The starting design was a 66-residue helical minibinder, modelled against a bacterial phenylacetic acid degradation protein.

Target sequence: MKLEEQIDQALATLLPGHLGIRIEKASPEEVVGSLIVEERLCTYGGILHGGSVMALADTLGGVGAFLNLPPDRRTSTVESKTNFVRAAKIGTKVTATSRLMNKGRTLTLWQTEVRDAEGNLLALVSQTQMVVPA

Starting binder sequence: SLSPQEILLRAKVLIFQAGGYAPKGNEESERKFREALELLEEKFPGDEEAERVRRFILSMLEKMHQ

Predicted complex (target, then binder):
């Protein structure tokens, strides 16, 4: 079983799984995930909810930070800032790519680009994950 | 065959599935910890990080049996 499939299984009964988030690539340096814009993920007008975008990005930065942790630590989101650039409509596959921008002893910084199937930027996310005691 | 890094990452996900630092005292959690331990021992002997992860697993299994 691939690492990405294993992570999907680990998240299946948690919020990312309930939102249909799929991990397509996972490494300590880069995490790629996707979702299909279904009505339940939308706000008015069949537009992907900003909260769904934020949940996708938070999941990827969280997975990335987790893959960088010692086993006796956990990670927690301290701050996440999203700039929403373009709407995504029902039926669209939305793909997010989260890249490690900086790794310190206490913090990891992730930048996530969220794009539609045509490559248009939907959102840009900066996210700080903090290494905390178990 | 998987690289040493890939083996280590898979073990970390198994540890997460077992409950990590706060394991449940059930058979599923114990099985996941033991699966991670076996993966590290069979595929990844002698590596320092793998030994750190292995010691963590053993400490969690010990706590579960108290």
């Amino acid at each position: 079983m691939k690492l990405e499939e294993q992570i999907d299984q680990a998240l299946a009964t948690l919020l990312p799984g309930h939102l249909g988030i799929r991990i397509e690539k996972a490494s300590p340096e880069e995490v790629v995930g996707s979702l299909i814009v279904e009505e339940r993920l939308c706000t008015y007008g069949g537009i992907l909810h900003g909260g769904s975008v934020m949940a996708l990005a938070d999941t990827l930065g969280g997975v990335g930070a987790f893959l960088n942790l010692p086993p006796d630590r956990r990670t927690s989101t301290v701050e996440s800032k999203t700039n929403f650039v373009r709407a995504a409509k029902i039926g669209t596959k939305v793909t997010a790519t989260s890249r490690l921008m900086n790794k310190g002893r206490t913090l990891t910084l992730w930048q996530t680009e969220v794009r539609d199937a045509e490559g248009n930027l939907l959102a840009l996310v900066s996210q700080t994950q903090m290494v905390v005691p178990a | 065959s998987l690289s040493p890094q890939e083996i280590l990452l898979r073990a970390k996900v198994l540890i997460f599935q077992a409950g990590g630092y706060a394991p449940k005292g059930n058979e599923e959690s114990e099985r996941k910890f033991r699966e991670a331990l076996e993966l590290l021992e069979e595929k990844f002997p002698g590596d320092e990080e793998a030994e750190r992860v292995r010691r963590f697993i053993l400490s969690m299994l010990e706590k579960m049996h108290q």

The binder's first helix made most of the contacts. Its Leu9 lay against target Leu3, Pro28 and Leu67, Val13 against Gln6 and Ile7, Phe16 against Ala10 and Phe66, and Gln17 against Ala10. Binder Arg10, Lys12 and Tyr21 hydrogen-bonded to the target. From the third helix, Arg52, Val53 and Phe56 met the target loop from Pro70 to Asp72, where Arg52 formed a salt bridge.

All structures and outcomes here were computed, and none was checked by experiment. Each candidate carried binder substitutions made on the working design, the best one up to that point.

## Candidate 1

Following Leu9Ile, Lys12Arg, Phe16Tyr and Tyr21Trp, the target was predicted to be bound far worse than by the starting design. No reliable bound structure emerged. Branching at position 9 or a hydroxyl at 16 may have disturbed hydrophobic contacts around target Leu3 and Phe66, while tryptophan could not reproduce Tyr21's hydroxyl near target Arg74.

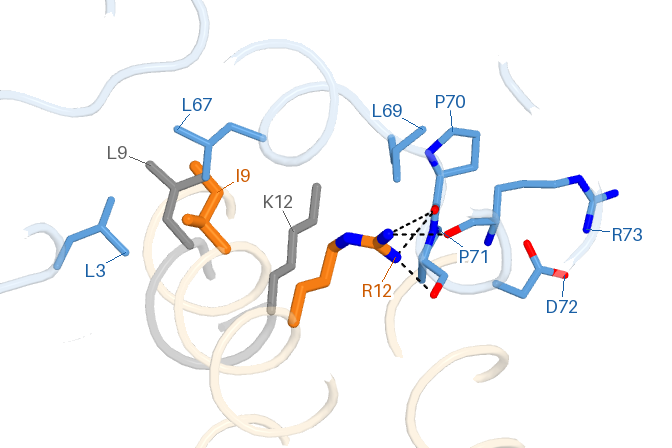
Lys12Arg and Leu9Ile near target Leu3, Leu67 and Leu69, with old side chains gray, new ones orange and target residues blue. These views use one predicted model apiece and draw its polar contacts as dashes; the discussion ignores those that don't recur across predictions.

## Candidate 2

Lys12Gly with Phe16Leu severely compromised predicted affinity, and the binder could not be placed with confidence. Both original residues had touched target Phe66, and Lys12 had also hydrogen-bonded to the backbone of target Leu69. Glycine offers no side chain and tends to destabilize helices, while leucine covers less surface than phenylalanine.

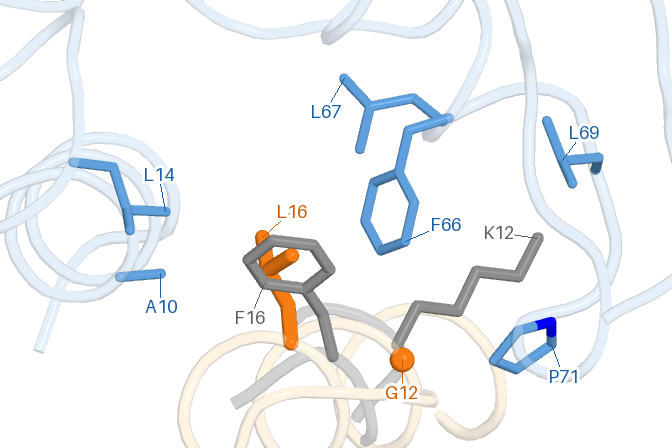
Phe16Leu and Lys12Gly beside target Ala10, Phe66 and Leu69.

## Candidate 3

Arg10Val, Lys12Trp, Tyr21Glu and Val53Met appeared to impair modelled binding greatly, leaving the binder's position uncertain. The set replaced the side chains that had hydrogen-bonded to target Met1, Leu69 and Arg74, and lengthened one facing Pro71. Losing those polar anchors together was a plausible cause.

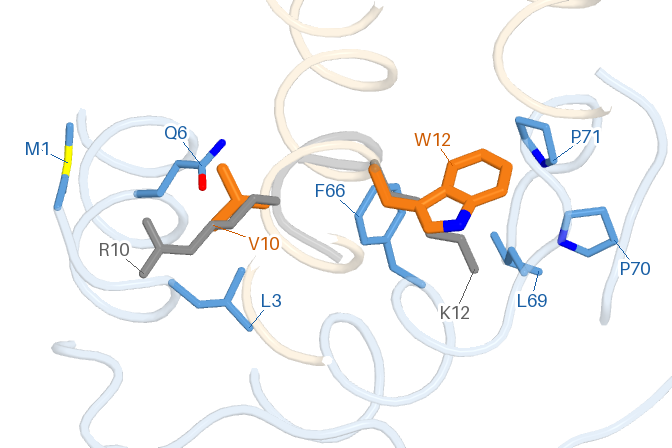
Arg10Val and Lys12Trp, laid onto the earlier design's pose, near target Met1, Gln6 and Phe66.

## Candidate 4

The variant with Gly20Val and Phe56Tyr probably bound more strongly, according to the prediction. Valine reached target Leu14, where glycine had made no lasting contact, and binder Phe16 gained target Leu11 and Leu14. Tyr56 kept its predecessor's partners, target Pro71 and Asp72. Binder Tyr21 let go of target Arg74 and Ala134, so the broader hydrophobic contact may have outweighed that loss. This became the working design.

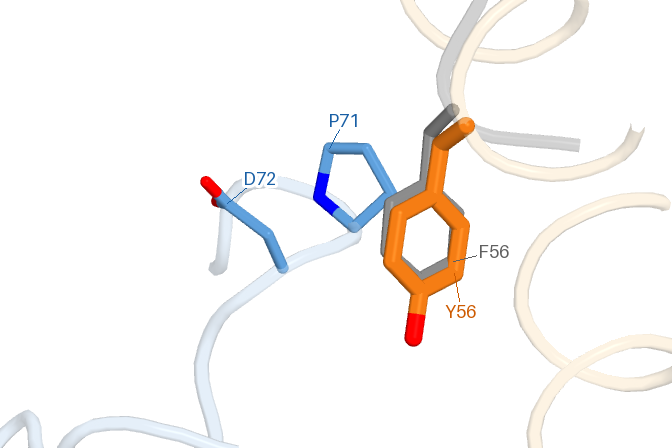
Phe56Tyr beside target Pro71 and Asp72.

## Candidate 5

With Leu9Glu, Val13Tyr, Arg55Lys and Tyr56Lys, predicted binding strength seemed far lower than for the working design. No dependable complex was obtained. Glutamate brought a charge to the position facing hydrophobic target Leu3, Pro28 and Leu67, tyrosine may have been too large beside Ile7, and Tyr56Lys removed the ring against Pro71. Binder Arg55 had made no regular contact.

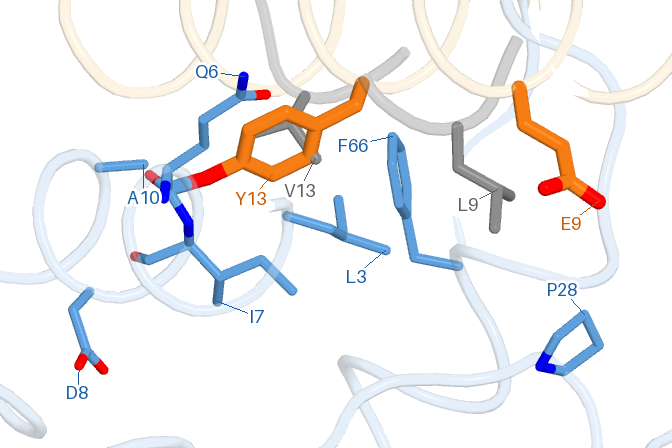
Val13Tyr and Leu9Glu near target Leu3, Ile7 and Pro28.

## Candidate 6

Following Arg10His and Leu14Tyr, the target was predicted to be bound better. Arginine had hydrogen-bonded to the backbone of target Met1. Histidine gave that up but kept contact with Lys2, reached Leu3, and added a side-chain hydrogen bond to Gln6 alongside the existing backbone one. Tyr14 rested against the same glutamine, which leucine had only grazed. Enclosing Gln6 with polar rings may have explained the gain, and both substitutions were carried forward.

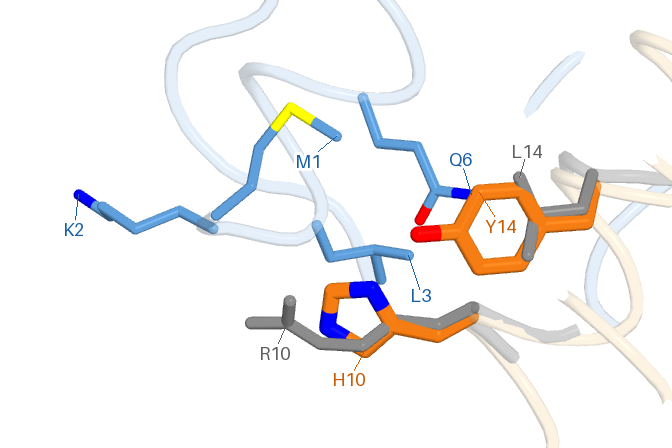
Arg10His and Leu14Tyr around target Lys2, Leu3 and Gln6.

## Candidate 7

Lys12Trp, Val13Tyr, Tyr14Leu and Ile15Tyr sharply compromised predicted affinity, and the docking became unreliable. Large rings replaced the residues beside target Phe66, Ile7 and Pro71, possibly crowding the interface. The return to leucine at 14 also removed the ring lying against target Gln6.

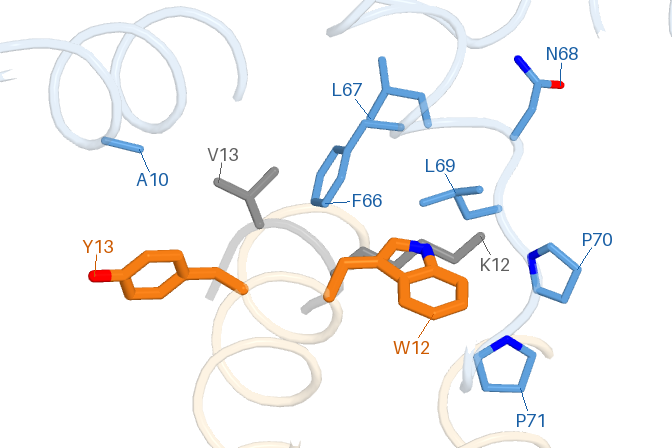
Val13Tyr and Lys12Trp near target Ala10, Phe66 and Leu69.

## Candidate 8

Gln5Lys, Phe33Tyr, Val53Ile and Ser59Arg appeared to improve modelled binding. Only position 53 touched the target, meeting Pro71 before and after, and isoleucine's extra carbon may have filled that space better. Binder Lys12 also gained a hydrogen bond to the backbone of target Leu67. The other substitutions could have acted through charge or folding, so credit remained shared. All four entered the working design.

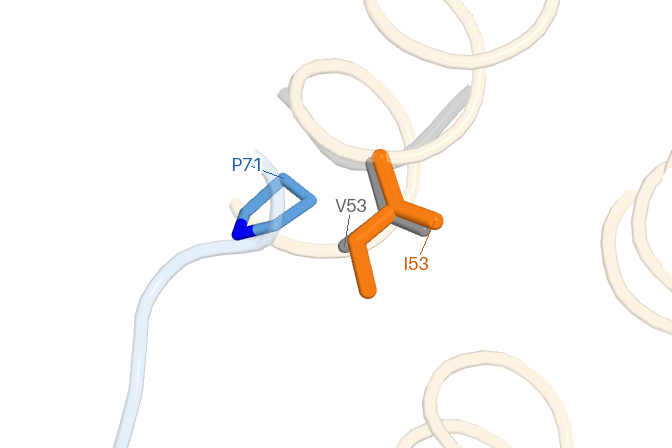
Val53Ile beside target Pro71.

## Candidate 9

The variant with Phe16Met and Asn26Asp was predicted to bind less strongly. Methionine kept target Ala10 and Phe66 but lacked the phenyl ring's contacts with Leu11 and Leu14. Binder Lys12 lost Phe66, while Val13 gained target Leu3. Asp26 sat in a loop off the interface. Reduced hydrophobic coverage was a possible cause, though this pair could not establish it.

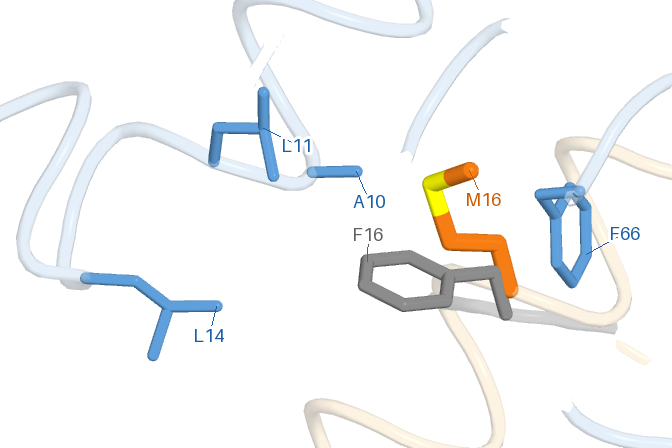
Phe16Met among target Ala10, Leu11, Leu14 and Phe66.

## Candidate 10

For Arg52Met with Ile53Tyr, computed binding strength seemed lower than for the working design. Both positions touched target Pro71 before and after, but binder Gln17 lost a hydrogen bond it had by then formed with target Gln6. Removing a positive charge near target Asp72, or shifting the binder with a bulkier ring, might have contributed.

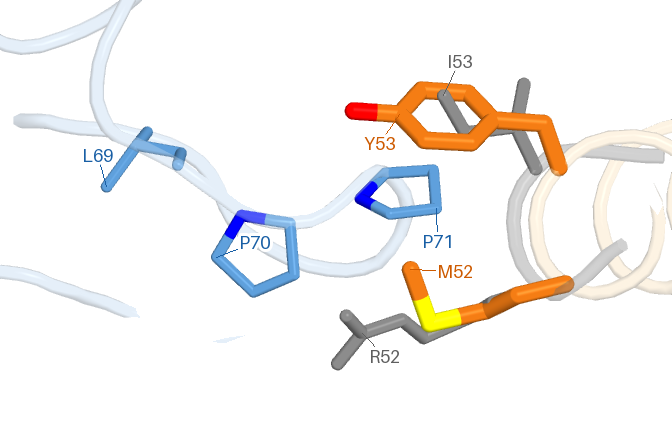
Ile53Tyr and Arg52Met beside target Leu69, Pro70 and Pro71.

## Candidate 11

Following Phe16Met and Phe44Leu, the target was predicted to be bound about as well as by the working design, which stayed unchanged. The contact changes of candidate 9 recurred, and binder Arg52 also left target Pro71. Leu44 lay away from the target. Losing Phe16's reach to target Leu11 and Leu14 therefore did not always carry a net cost, and the contacts did not explain the differing outcomes.

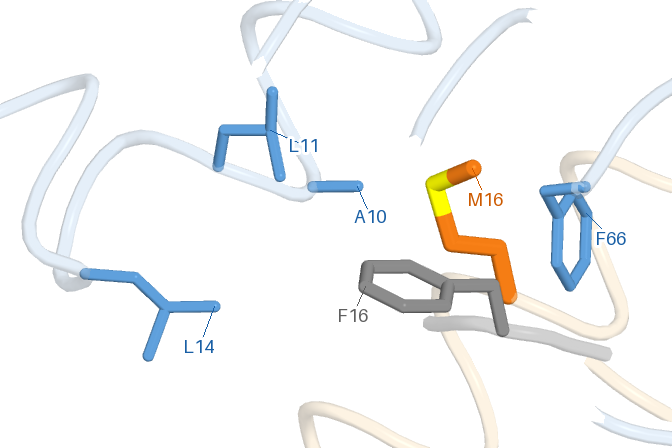
Phe16Met near target Ala10, Leu11, Leu14 and Phe66.

## Candidate 12

Pro23Ala, Asn26Asp, Glu27Pro and Phe44Leu together boosted predicted affinity. None of these positions had a persistent target contact, and binder Gln17's hydrogen bond to target Gln6 and Arg52's contact with Pro71 both disappeared. The contacts thus offered no explanation. Proline generally suits the start of a helix better than its later turns, so removing it at 23 and placing it at 27, where the second helix began, may have steadied the fold. All four were kept.

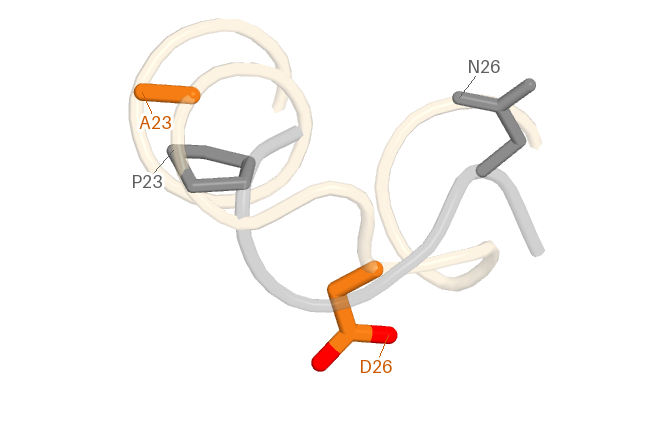
Pro23Ala and Asn26Asp, with no target residue close enough to be drawn.

## Candidate 13

His10Arg, Ile15Met, Ile53Val and Tyr56Lys appeared to impair modelled binding severely, with no trustworthy placement. Arg10 and Val53 had both been compatible with a bound structure earlier. Suspicion therefore fell more on the loss of Tyr56's ring against target Pro71, although methionine at 15, near the same proline, could also have mattered.

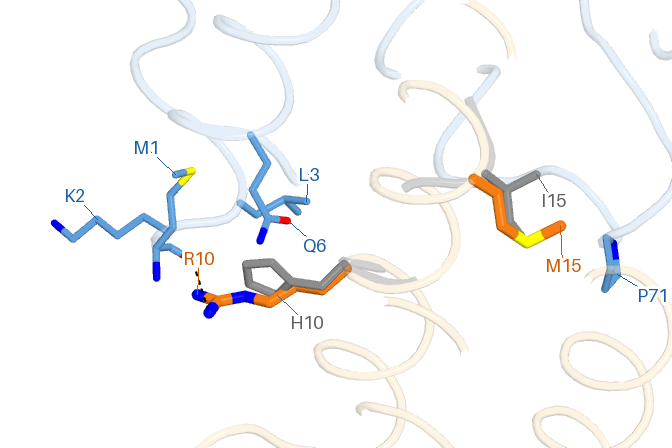
His10Arg and Ile15Met with target Lys2, Gln6 and Pro71.

## Candidate 14

The variant with Leu9Phe, Lys12Arg, Tyr14Phe and Tyr56Ala was expected to bind far less strongly. Phe9 retained target Leu3, Pro28 and Leu67, and Arg12 kept both Phe66 and the backbone hydrogen bond to Leu69. However, Phe14 only brushed target Gln6, and Ala56 lost Pro71 and Asp72. Binder Glu49 picked up Pro71, apparently without making up for the missing tyrosines.

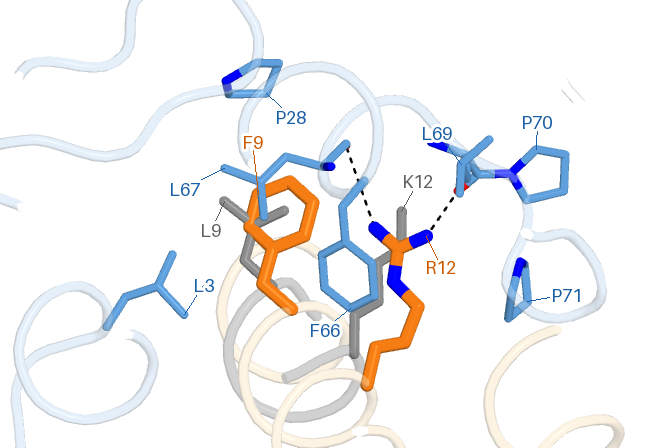
Lys12Arg and Leu9Phe near target Leu3, Pro28, Phe66 and Leu69.

## Candidate 15

With Lys12Phe and Tyr56Phe, predicted binding strength seemed far below that of the working design, and no convincing complex formed. The starting design had docked with Phe56, which made position 12 the likelier cause. A phenyl ring might meet target Phe66, but it cannot donate lysine's hydrogen bond to the Leu69 backbone.

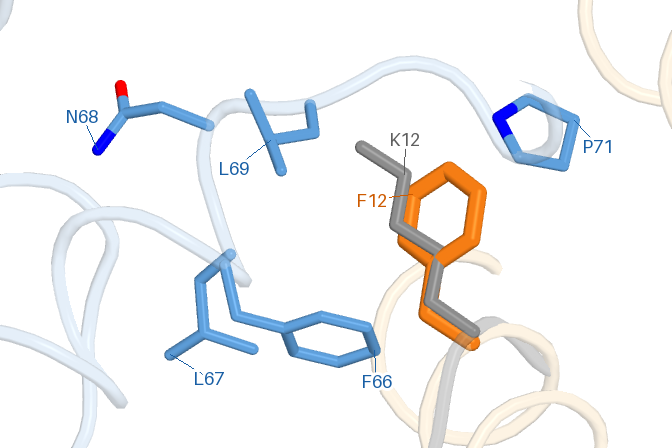
Lys12Phe, laid onto the earlier design's pose, beside target Phe66, Leu67 and Leu69.

## Candidate 16

Following Leu9Glu, His10Arg, Val20Gly and Tyr56Lys, the target was predicted to be bound far worse, in no well-defined orientation. The set removed the side chains that had met target Leu14 and hydrogen-bonded to Gln6. As in candidate 5, it also placed charges at the positions facing target Leu3 and Pro71, where the cost of shedding water may have been high.

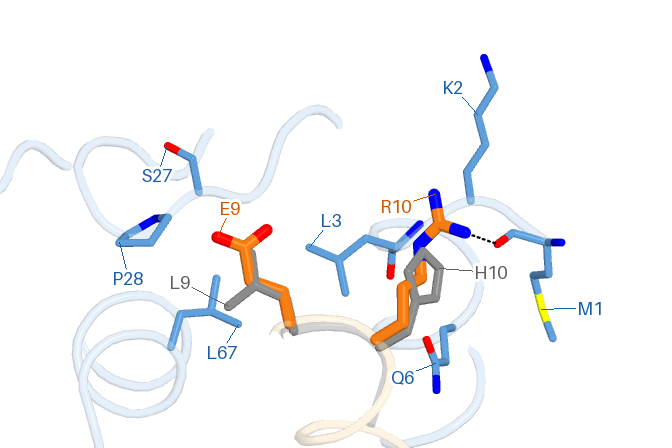
His10Arg and Leu9Glu near target Leu3, Gln6, Pro28 and Leu67.

## Candidate 17

Tyr14Phe, Ile15Leu, Gln17Asn and Tyr56Phe greatly compromised predicted affinity. Phe56 kept target Pro71 and Asp72, Asn17 kept Ala10, and Leu15 gained Phe66, but Phe14 again only skimmed Gln6. Binder His10 lost target Lys2 and its backbone hydrogen bond to Gln6, and Leu9 lost Pro28. New contacts from binder Val13 to target Leu3 and Val20 to Ala10 suggested that the first helix had shifted, loosening its hold near the target's N-terminus.

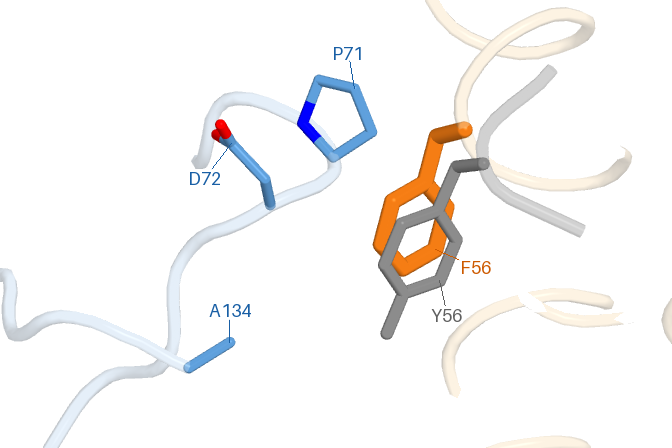
Tyr56Phe near target Pro71, Asp72 and Ala134.

## The resulting design

Candidate 12 was the best overall, combining the substitutions of candidates 4, 6, 8 and 12. Its modelled interface was confident, and its predicted binding was far better than at the start.

Final binder sequence: SLSPKEILLHAKVYIFQAGVYAAKGDPESERKYREALELLEEKLPGDEEAERIRRYILRMLEKMHQ

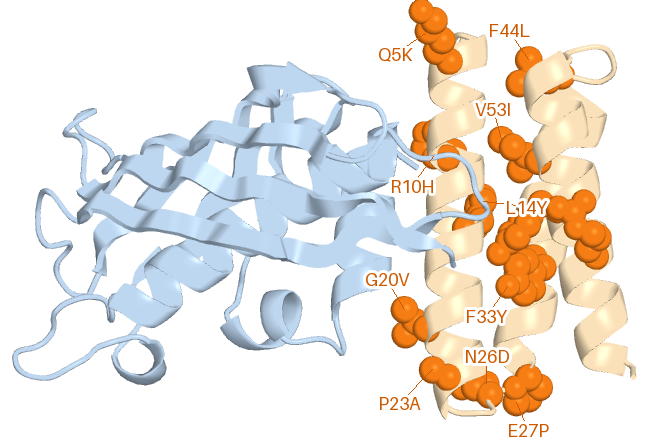
The whole final complex, with the target pale blue, the binder pale orange and side chains that differ from the start as orange spheres.

The predictions favored a hydrophobic face on the binder's first helix: Leu9 against target Leu3, Pro28 and Leu67, a compact Val13 against Ile7, and Val20 against Leu14. Phe16 spanned target Ala10, Leu11, Leu14 and Phe66, although methionine was tolerated there in one setting. Polar groups framed this face, with binder His10 and Tyr14 around target Gln6, Gln17 beside Ala10, and Lys12 donating a hydrogen bond to the Leu69 backbone. On the third helix, branched Ile53 and aromatic Tyr56 covered target Pro71.

The predictions disfavored candidates with a negative charge at binder position 9, glycine or an aromatic ring at 12, a large ring at 13, or no ring at 56, as well as those that gave up the tyrosine at 14. Because substitutions always came in groups, these preferences remained inferences, with the strongest support for a long, positively charged hydrogen-bond donor at 12 and an aromatic side chain at 56.